Scientist: We have a 71-residue minibinder and its target, a thioredoxin domain-containing protein from Bacillus.

Target sequence: MIKGFKEMFQKHRVSPQSNTNYLTVGKILPENLMNISNKSPWLLGAISLSCMKCIDLLPKISEIANSYKGEFVLVTDGSIEDIEEIKDYFGFAFNIISYGDELIDEGGFQETPSFCLIDENNRITAMRVIDDIENAVEFLSILEGESN

Starting binder: NAAAERRRLNELFIRYNVRKLARMDKTGLLGGKLRQLQREAEELVDLGSAELRRRVGRMAADFYERHIKNQ

Co-folded model of the target and the binder:
Amino acid sequence: MIKGFKEMFQKHRVSPQSNTNYLTVGKILPENLMNISNKSPWLLGAISLSCMKCIDLLPKISEIANSYKGEFVLVTDGSIEDIEEIKDYFGFAFNIISYGDELIDEGGFQETPSFCLIDENNRITAMRVIDDIENAVEFLSILEGESN
Amino acid sequence: NAAAERRRLNELFIRYNVRKLARMDKTGLLGGKLRQLQREAEELVDLGSAELRRRVGRMAADFYERHIKNQ
């Protein structure tokens, strides 16, 4: 049953509707993601390790992180062990947080991969679903242009 | 090497999707069946990404229907 599989892993695509419970621009980060960085603004990248687009993005994340001049933190549904594996394999130099299954549940991220700009009050001030390097570079260019 | 990188990404995709099924298992008793599913999926690891998606997706959906849905 292909339909059941989609609902199990990619429920957002079966019934894409606005949901005020998901993290969006203007929302405050959940407590377990607050104050991860003492610098402001900082960039949060959210990926699911069972999401194909996120897996395909893994080899490019360091390039995205290096394109942002502030602090970048990756957040994932992977375990501590999963994080160590991908960190070692891809040579990631940035902080990576295990958020657990709540990452893509109600109150988390509606779509992954997502990149969010976070201000000093732990508020999301910009957010974009990004699945390739060109879109990521465009997003970061817009953010830096607006910081003037 | 592009082929080696594709193979590694396919391996990660398989492992993490099997892990997601494991987290859905309310009984905690499907470990052996999940290891078998992973071994079967890993035999497909050299396929192109689209074909891997279709095959692993069907395998995962069948596993869910057979063993998890009615827990």

How does this design sit?

Colleague: Binder helix 1 supplies most of the interface. Its Leu9, Leu12, Phe13 and Tyr16 cover a nonpolar patch formed by target Leu49, Met52, Ile55 and Phe90, while its arginines pair with target Asp82, Glu85 and Asp101. Helix 3 rests against target Phe5, Met8 and Met52. Every structure and binding effect here is computed by a predictive model, not measured.

Scientist: Each step is compared with the reference, the best design so far, initially this one. What do the binder substitutions Arg15Phe and Arg23Val do together?

Colleague: Predicted affinity decreases sharply. In the reference, Arg15 forms a salt bridge with target Glu85 and Arg23 with target Asp101, and neither nonpolar replacement can do that. The model cannot place this variant reliably, so lost charge pairing is only a likely cause, and neither substitution can be blamed alone.

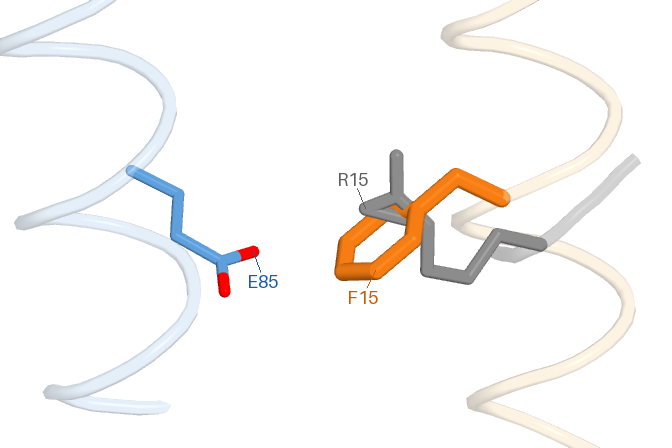
Arg15Phe near target Glu85, with the old side chain gray, the new one orange and target residues blue. The close-ups each come from a single predicted structure, whose polar contacts are dashed; some don't hold up in repeat predictions, and the text doesn't count them.

Scientist: What about Tyr16Lys?

Colleague: It ranks far lower, and its position on the target is uncertain. The tyrosine lies against target Leu49 and Asp82. Lysine might seem a partner for the aspartate, but a flexible, charged chain probably covers the leucine poorly.

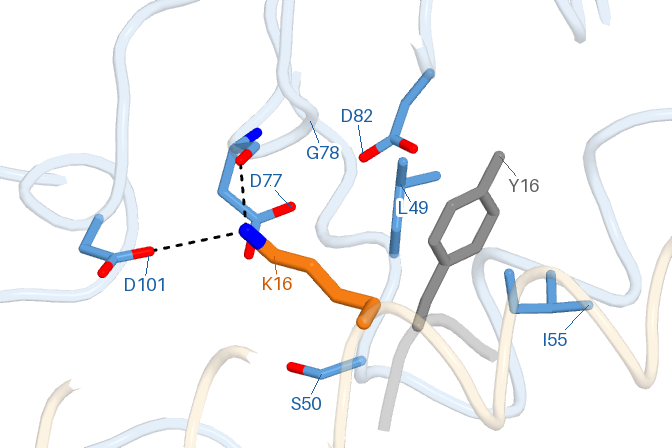
Tyr16Lys with target Leu49, Ile55 and Asp82.

Scientist: And Phe13Glu, a turn earlier on the helix?

Colleague: Predicted affinity is much lower, with no dependable bound arrangement. Phe13 sits against target Met52, whose sulfur-containing side chain suits an aromatic neighbor. A carboxylate there would presumably shed water and get little in return.

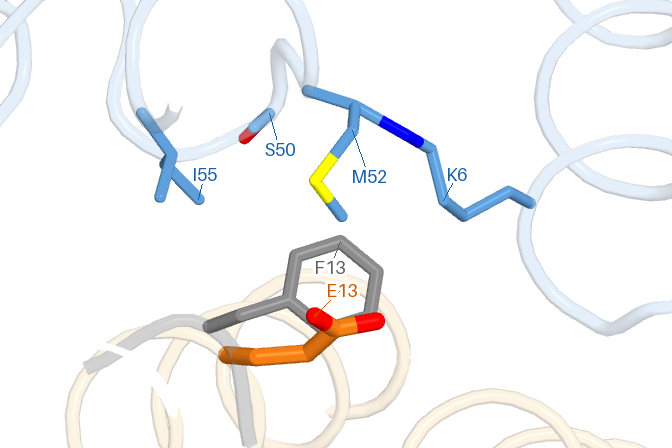
Phe13Glu with target Ser50, Met52 and Ile55.

Scientist: How does Leu9Tyr fare?

Colleague: It ranks far below the reference. Leu9 fits against target Ile55 and Phe90, whereas the tyrosine variant has no convincing placement. I would infer that the ring is too bulky, or its hydroxyl too polar, for that spot.

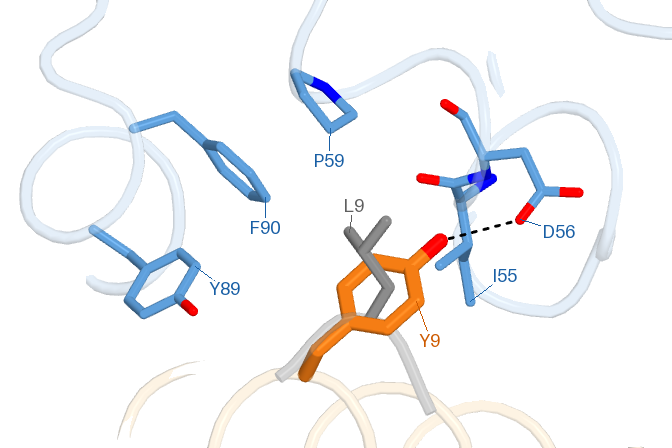
Leu9Tyr with target Ile55, Pro59 and Phe90.

Scientist: The next step combines Arg8Pro and Asn17Leu.

Colleague: Predicted affinity decreases. Arg8 pairs with target Glu85 and leans on Tyr89, while Asn17 only grazes target Ser50. Proline removes the charge and may distort helix 1, but the modelled complex is unreliable and the two effects cannot be separated.

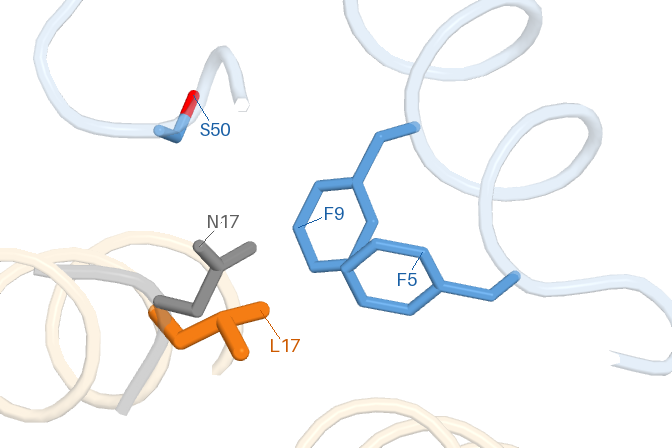
Asn17Leu with target Phe5, Phe9 and Ser50.

Scientist: What happens with Tyr16Phe?

Colleague: Predicted affinity increases greatly, and this becomes the reference. The ring keeps target Leu49 and Asp82 and also reaches Ile55 and Ile86. Without the hydroxyl, it apparently settles better among nonpolar side chains. Elsewhere, binder Leu12 shifts from target Ile55 to Glu85, binder Arg19 gains a salt bridge to that glutamate, and binder Leu21 meets target Phe5.

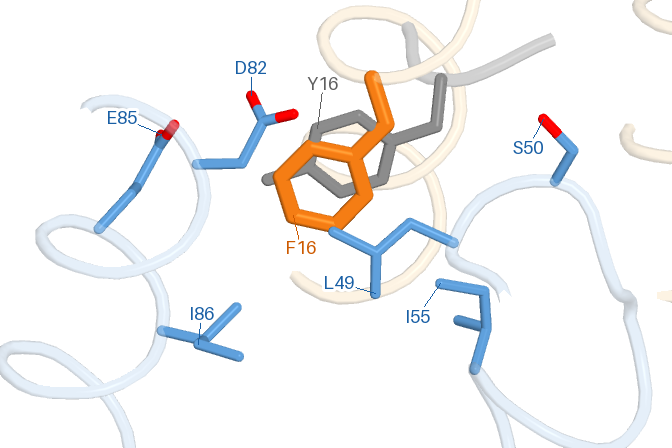
Tyr16Phe with target Leu49, Ile55, Asp82 and Ile86.

Scientist: With Phe16 carried forward, what does Leu9Phe do?

Colleague: That design ranks much lower. Leucine touches target Ile55, Pro59 and Phe90; phenylalanine trades Pro59 for Tyr89, and binder Asn17 leaves target Phe5. Since this ring has no hydroxyl, shape looks like the problem shared by both aromatics at position 9.

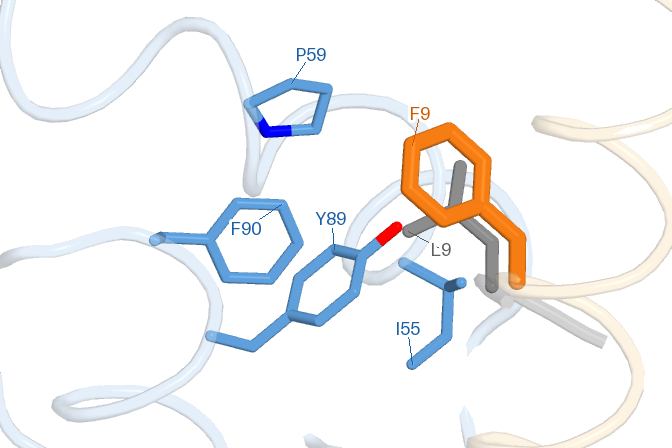
Leu9Phe with target Ile55, Pro59, Tyr89 and Phe90.

Scientist: And removing that side chain, with Leu9Gly?

Colleague: Predicted affinity is lower. Glycine only brushes target Met52 and Ile55, giving up leucine's packing, and it may also loosen the helix. Leaving the space empty seems to cost less than forcing a ring into it.

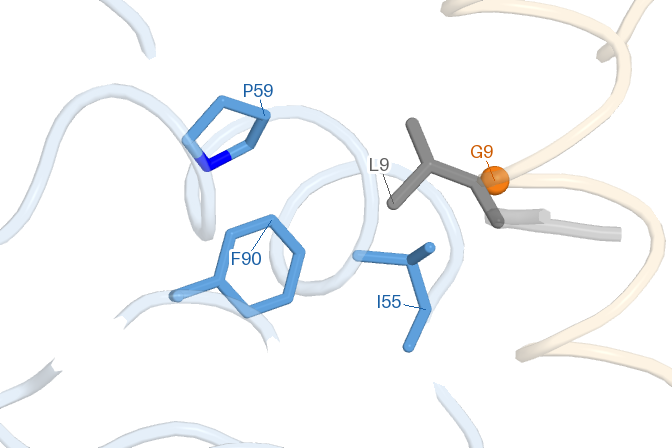
Leu9Gly with target Ile55, Pro59 and Phe90.

Scientist: What does Phe13Tyr give?

Colleague: It ranks higher and becomes the reference. The ring still lies on target Met52 and Ile55, though no longer on Ser50, and binder Arg6 gains a salt bridge with target Asp56. The hydroxyl has no evident hydrogen-bond partner on the target, so the benefit may be indirect.

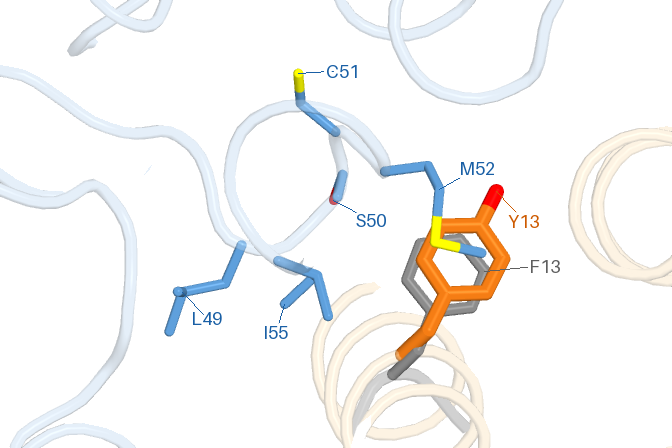
Phe13Tyr with target Ser50, Met52 and Ile55.

Scientist: On the design with Tyr13 and Phe16, how about Arg8Val plus Leu9Phe?

Colleague: There is a large decrease in predicted affinity. Valine touches target Tyr89 but lacks arginine's hydrogen bond to it. Binder Phe9 keeps leucine's neighbors, yet binder Phe16 loses target Ile55 and the Arg6 bridge disappears, although binder Tyr64 gains target His12. The ring is the likelier culprit, given its earlier effect alone.

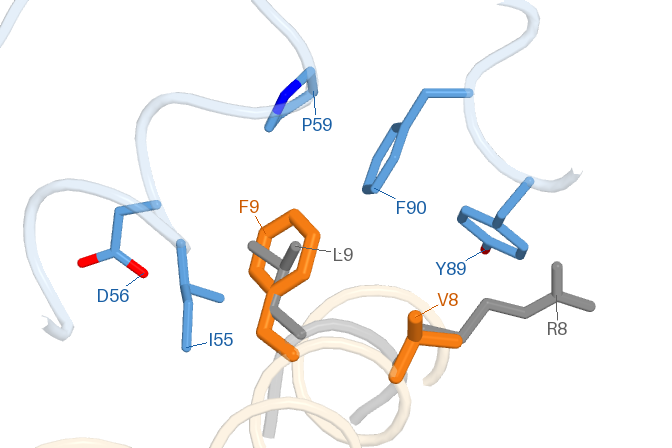
Leu9Phe and Arg8Val with target Ile55, Pro59, Tyr89 and Phe90.

Scientist: What about Arg8Glu with Arg15Leu?

Colleague: Predicted affinity is about the same, so the reference stays. Glu8 remains against target Tyr89 without the hydrogen bond, and Leu15 hardly reaches target Glu85, losing that salt bridge. These two arginines seem dispensable here, perhaps because binder Arg19 can also pair with Glu85.

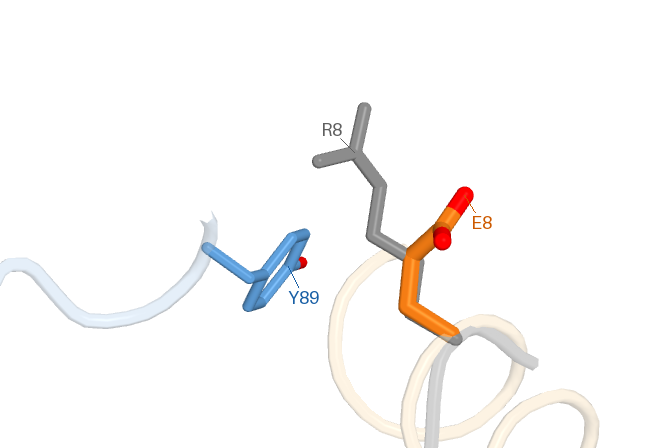
Arg8Glu beside target Tyr89.

Scientist: What if Phe16Tyr is applied now that Tyr13 is present?

Colleague: It ranks far lower. Phenylalanine contacts target Leu49, Ile55, Asp82 and Ile86, while tyrosine manages only Leu49 and Ser50. Binder Tyr13 also loses target Ile55, among other rearrangements. This supports the idea that the site around position 16 accommodates a hydroxyl poorly.

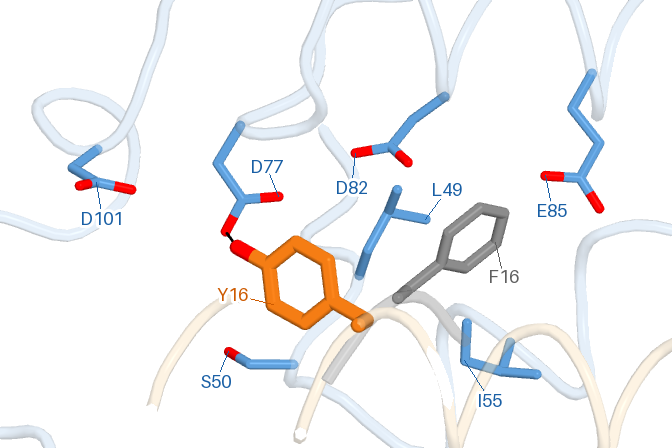
Phe16Tyr with target Leu49, Ser50, Ile55 and Asp82.

Scientist: And Arg8Thr by itself?

Colleague: The ranking is essentially unchanged. Threonine keeps contact with target Tyr89 without the hydrogen bond, and binder Arg15 packs less against target Glu85. With position 8 isolated, that hydrogen bond appears to add little. The reference keeps its arginine.

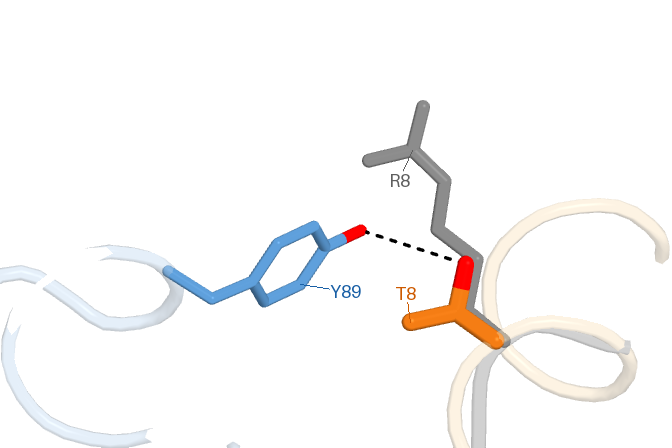
Arg8Thr beside target Tyr89.

Scientist: Further along helix 1, what does Lys20Trp do?

Colleague: Predicted affinity decreases steeply. Lysine lies along target Phe9 and forms a salt bridge with Asp77. Tryptophan touches target Phe5, Lys6 and Phe9 but cannot pair with an acid. Other contacts shift too: binder Ala61 and Tyr64 gain target Phe9, while binder Arg6 loses target Asp56. The added packing apparently cannot repay the lost charge and altered fit.

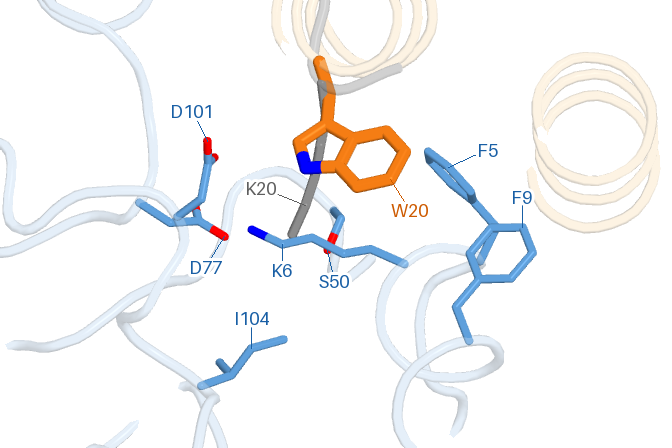
Lys20Trp with target Phe5, Lys6, Phe9 and Asp77.

Scientist: On helix 3, how do Arg53Glu and Ala60Leu fare together?

Colleague: Predicted affinity is higher, and both enter the reference. Glu53 keeps arginine's contact with target Met52 and adds a hydrogen bond to its backbone. Leu60 offers target Phe5 more nonpolar surface than alanine does. Binder Asn17 also gains a hydrogen bond to the backbone of target Leu49, while Arg23 loses its bridge to target Asp101. Either substitution, or both, could account for the gain.

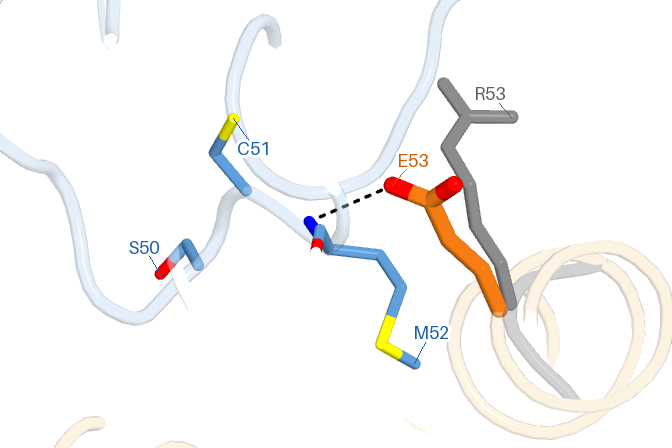
Arg53Glu with target Ser50, Cys51 and Met52.

Scientist: From that reference, what about Lys20Arg?

Colleague: It ranks about level and is not kept. Here lysine contacts target Phe9 and pairs with Asp101. Arginine bridges target Asp77 and Asp101, hydrogen-bonds to Ser50 and touches Met8. The richer network brings no clear advantage, suggesting that either long, positive side chain suffices.

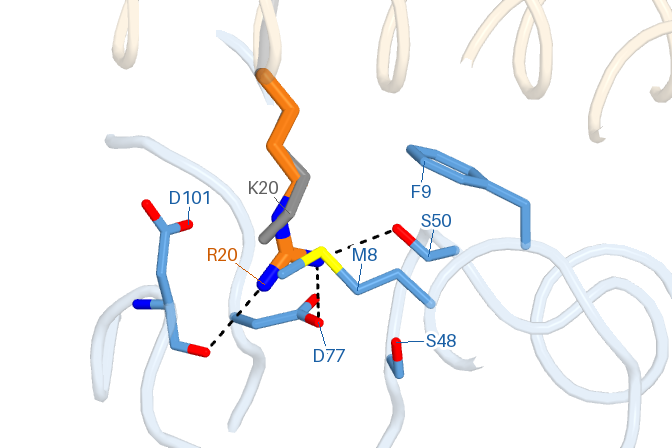
Lys20Arg with target Met8, Ser50, Asp77 and Asp101.

Scientist: Then Arg8Ala together with Phe16Leu?

Colleague: Predicted affinity holds roughly steady, leaving the reference in place. Alanine gives up the salt bridge to target Glu85 and most contact with Tyr89. Leu16 retains target Leu49 and Asp82 but not Ile55, Glu85 or Ile86. The contacts do not explain why those losses cost so little. Set beside lysine and tyrosine, leucine suggests that being nonpolar matters more at position 16 than being aromatic.

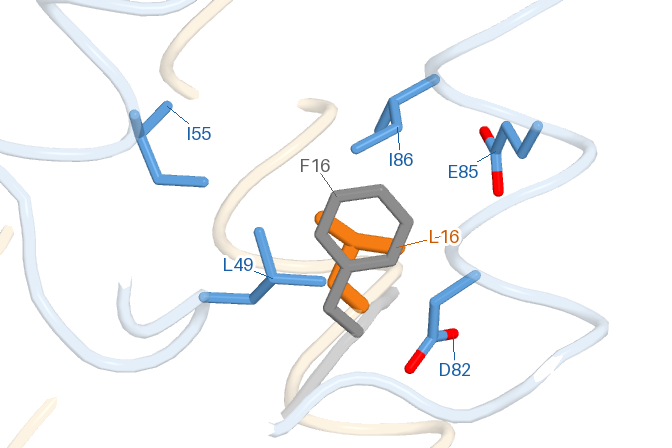
Phe16Leu with target Leu49, Ile55, Asp82 and Ile86.

Scientist: What does Tyr13Phe do in this background?

Colleague: It ranks about the same, so Tyr13 stays. Both rings touch target Ser50, Met52 and Ile55, and binder Glu65 slips off target Met8. Tyrosine's earlier advantage may therefore depend on the rest of the binder, with the ring being the consistent feature.

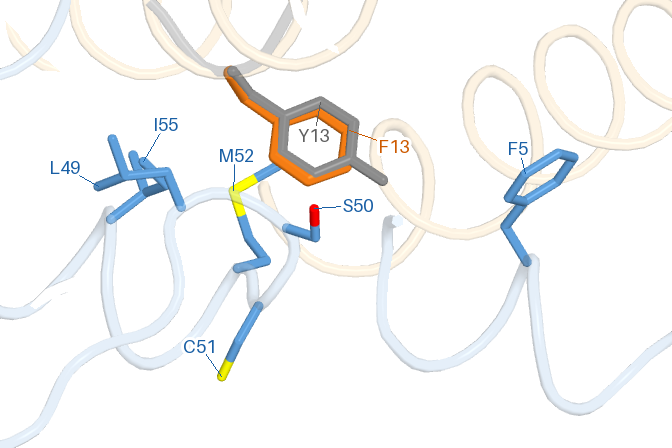
Tyr13Phe with target Ser50, Met52 and Ile55.

Scientist: And Arg58Tyr with Leu60Lys?

Colleague: Predicted affinity is little changed, and neither is carried forward. Arg58 only skims target Met1, and tyrosine finds no lasting partner. Lys60 leaves target Phe5 and just grazes Ser50. Binder Asn17 loses its hydrogen bonds, while Lys20 and Arg23 gain bridges to target Asp77 and Asp101, possibly compensating. Leu60 thus seems unnecessary, though this does not prove that Glu53 causes the earlier gain.

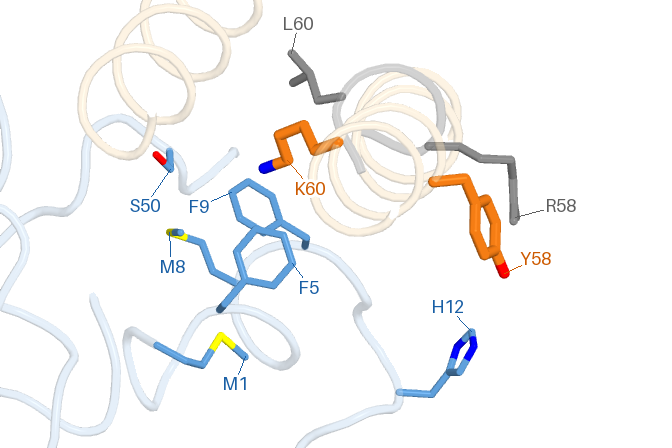
Leu60Lys and Arg58Tyr with target Met1, Phe5 and Ser50.

Scientist: Which design comes out best overall?

Colleague: The one carrying Phe13Tyr, Tyr16Phe, Arg53Glu and Ala60Leu. It ranks far higher than the start, and its interface is modelled with confidence.

Final binder: NAAAERRRLNELYIRFNVRKLARMDKTGLLGGKLRQLQREAEELVDLGSAELERRVGRMLADFYERHIKNQ

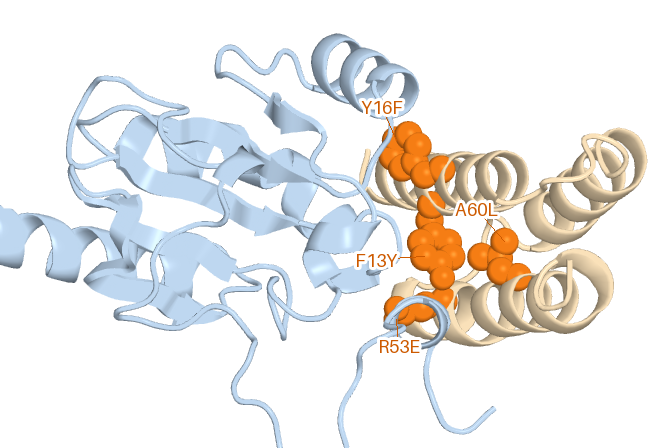
The final complex, with the target pale blue, the binder pale orange and side chains that differ from the start as orange spheres.

Scientist: So what does this target want from a binder?

Colleague: The predictions favor a helix that lays positions 9, 13 and 16 along the target's nonpolar patch. Position 9 does best with leucine against target Ile55, Pro59 and Phe90. Position 13 favors an aromatic ring over target Met52. Position 16 favors a fully nonpolar side chain by target Leu49, with phenylalanine giving the largest gain and leucine apparently tolerated.

Around that core, they favor lysine or arginine at position 20, facing target Asp77 and Asp101. On helix 3, Glu53 and Leu60 are favored as a pair, although the leucine looks replaceable. Binder Arg19 pairs with target Glu81, Asp82 and Glu85, but no variant tests its importance. Positions 8 and 15 are permissive once Tyr13 and Phe16 are present.

For higher predicted affinity, avoid rings or glycine at 9, glutamate at 13, tyrosine or lysine at 16, tryptophan at 20, and probably proline within helix 1.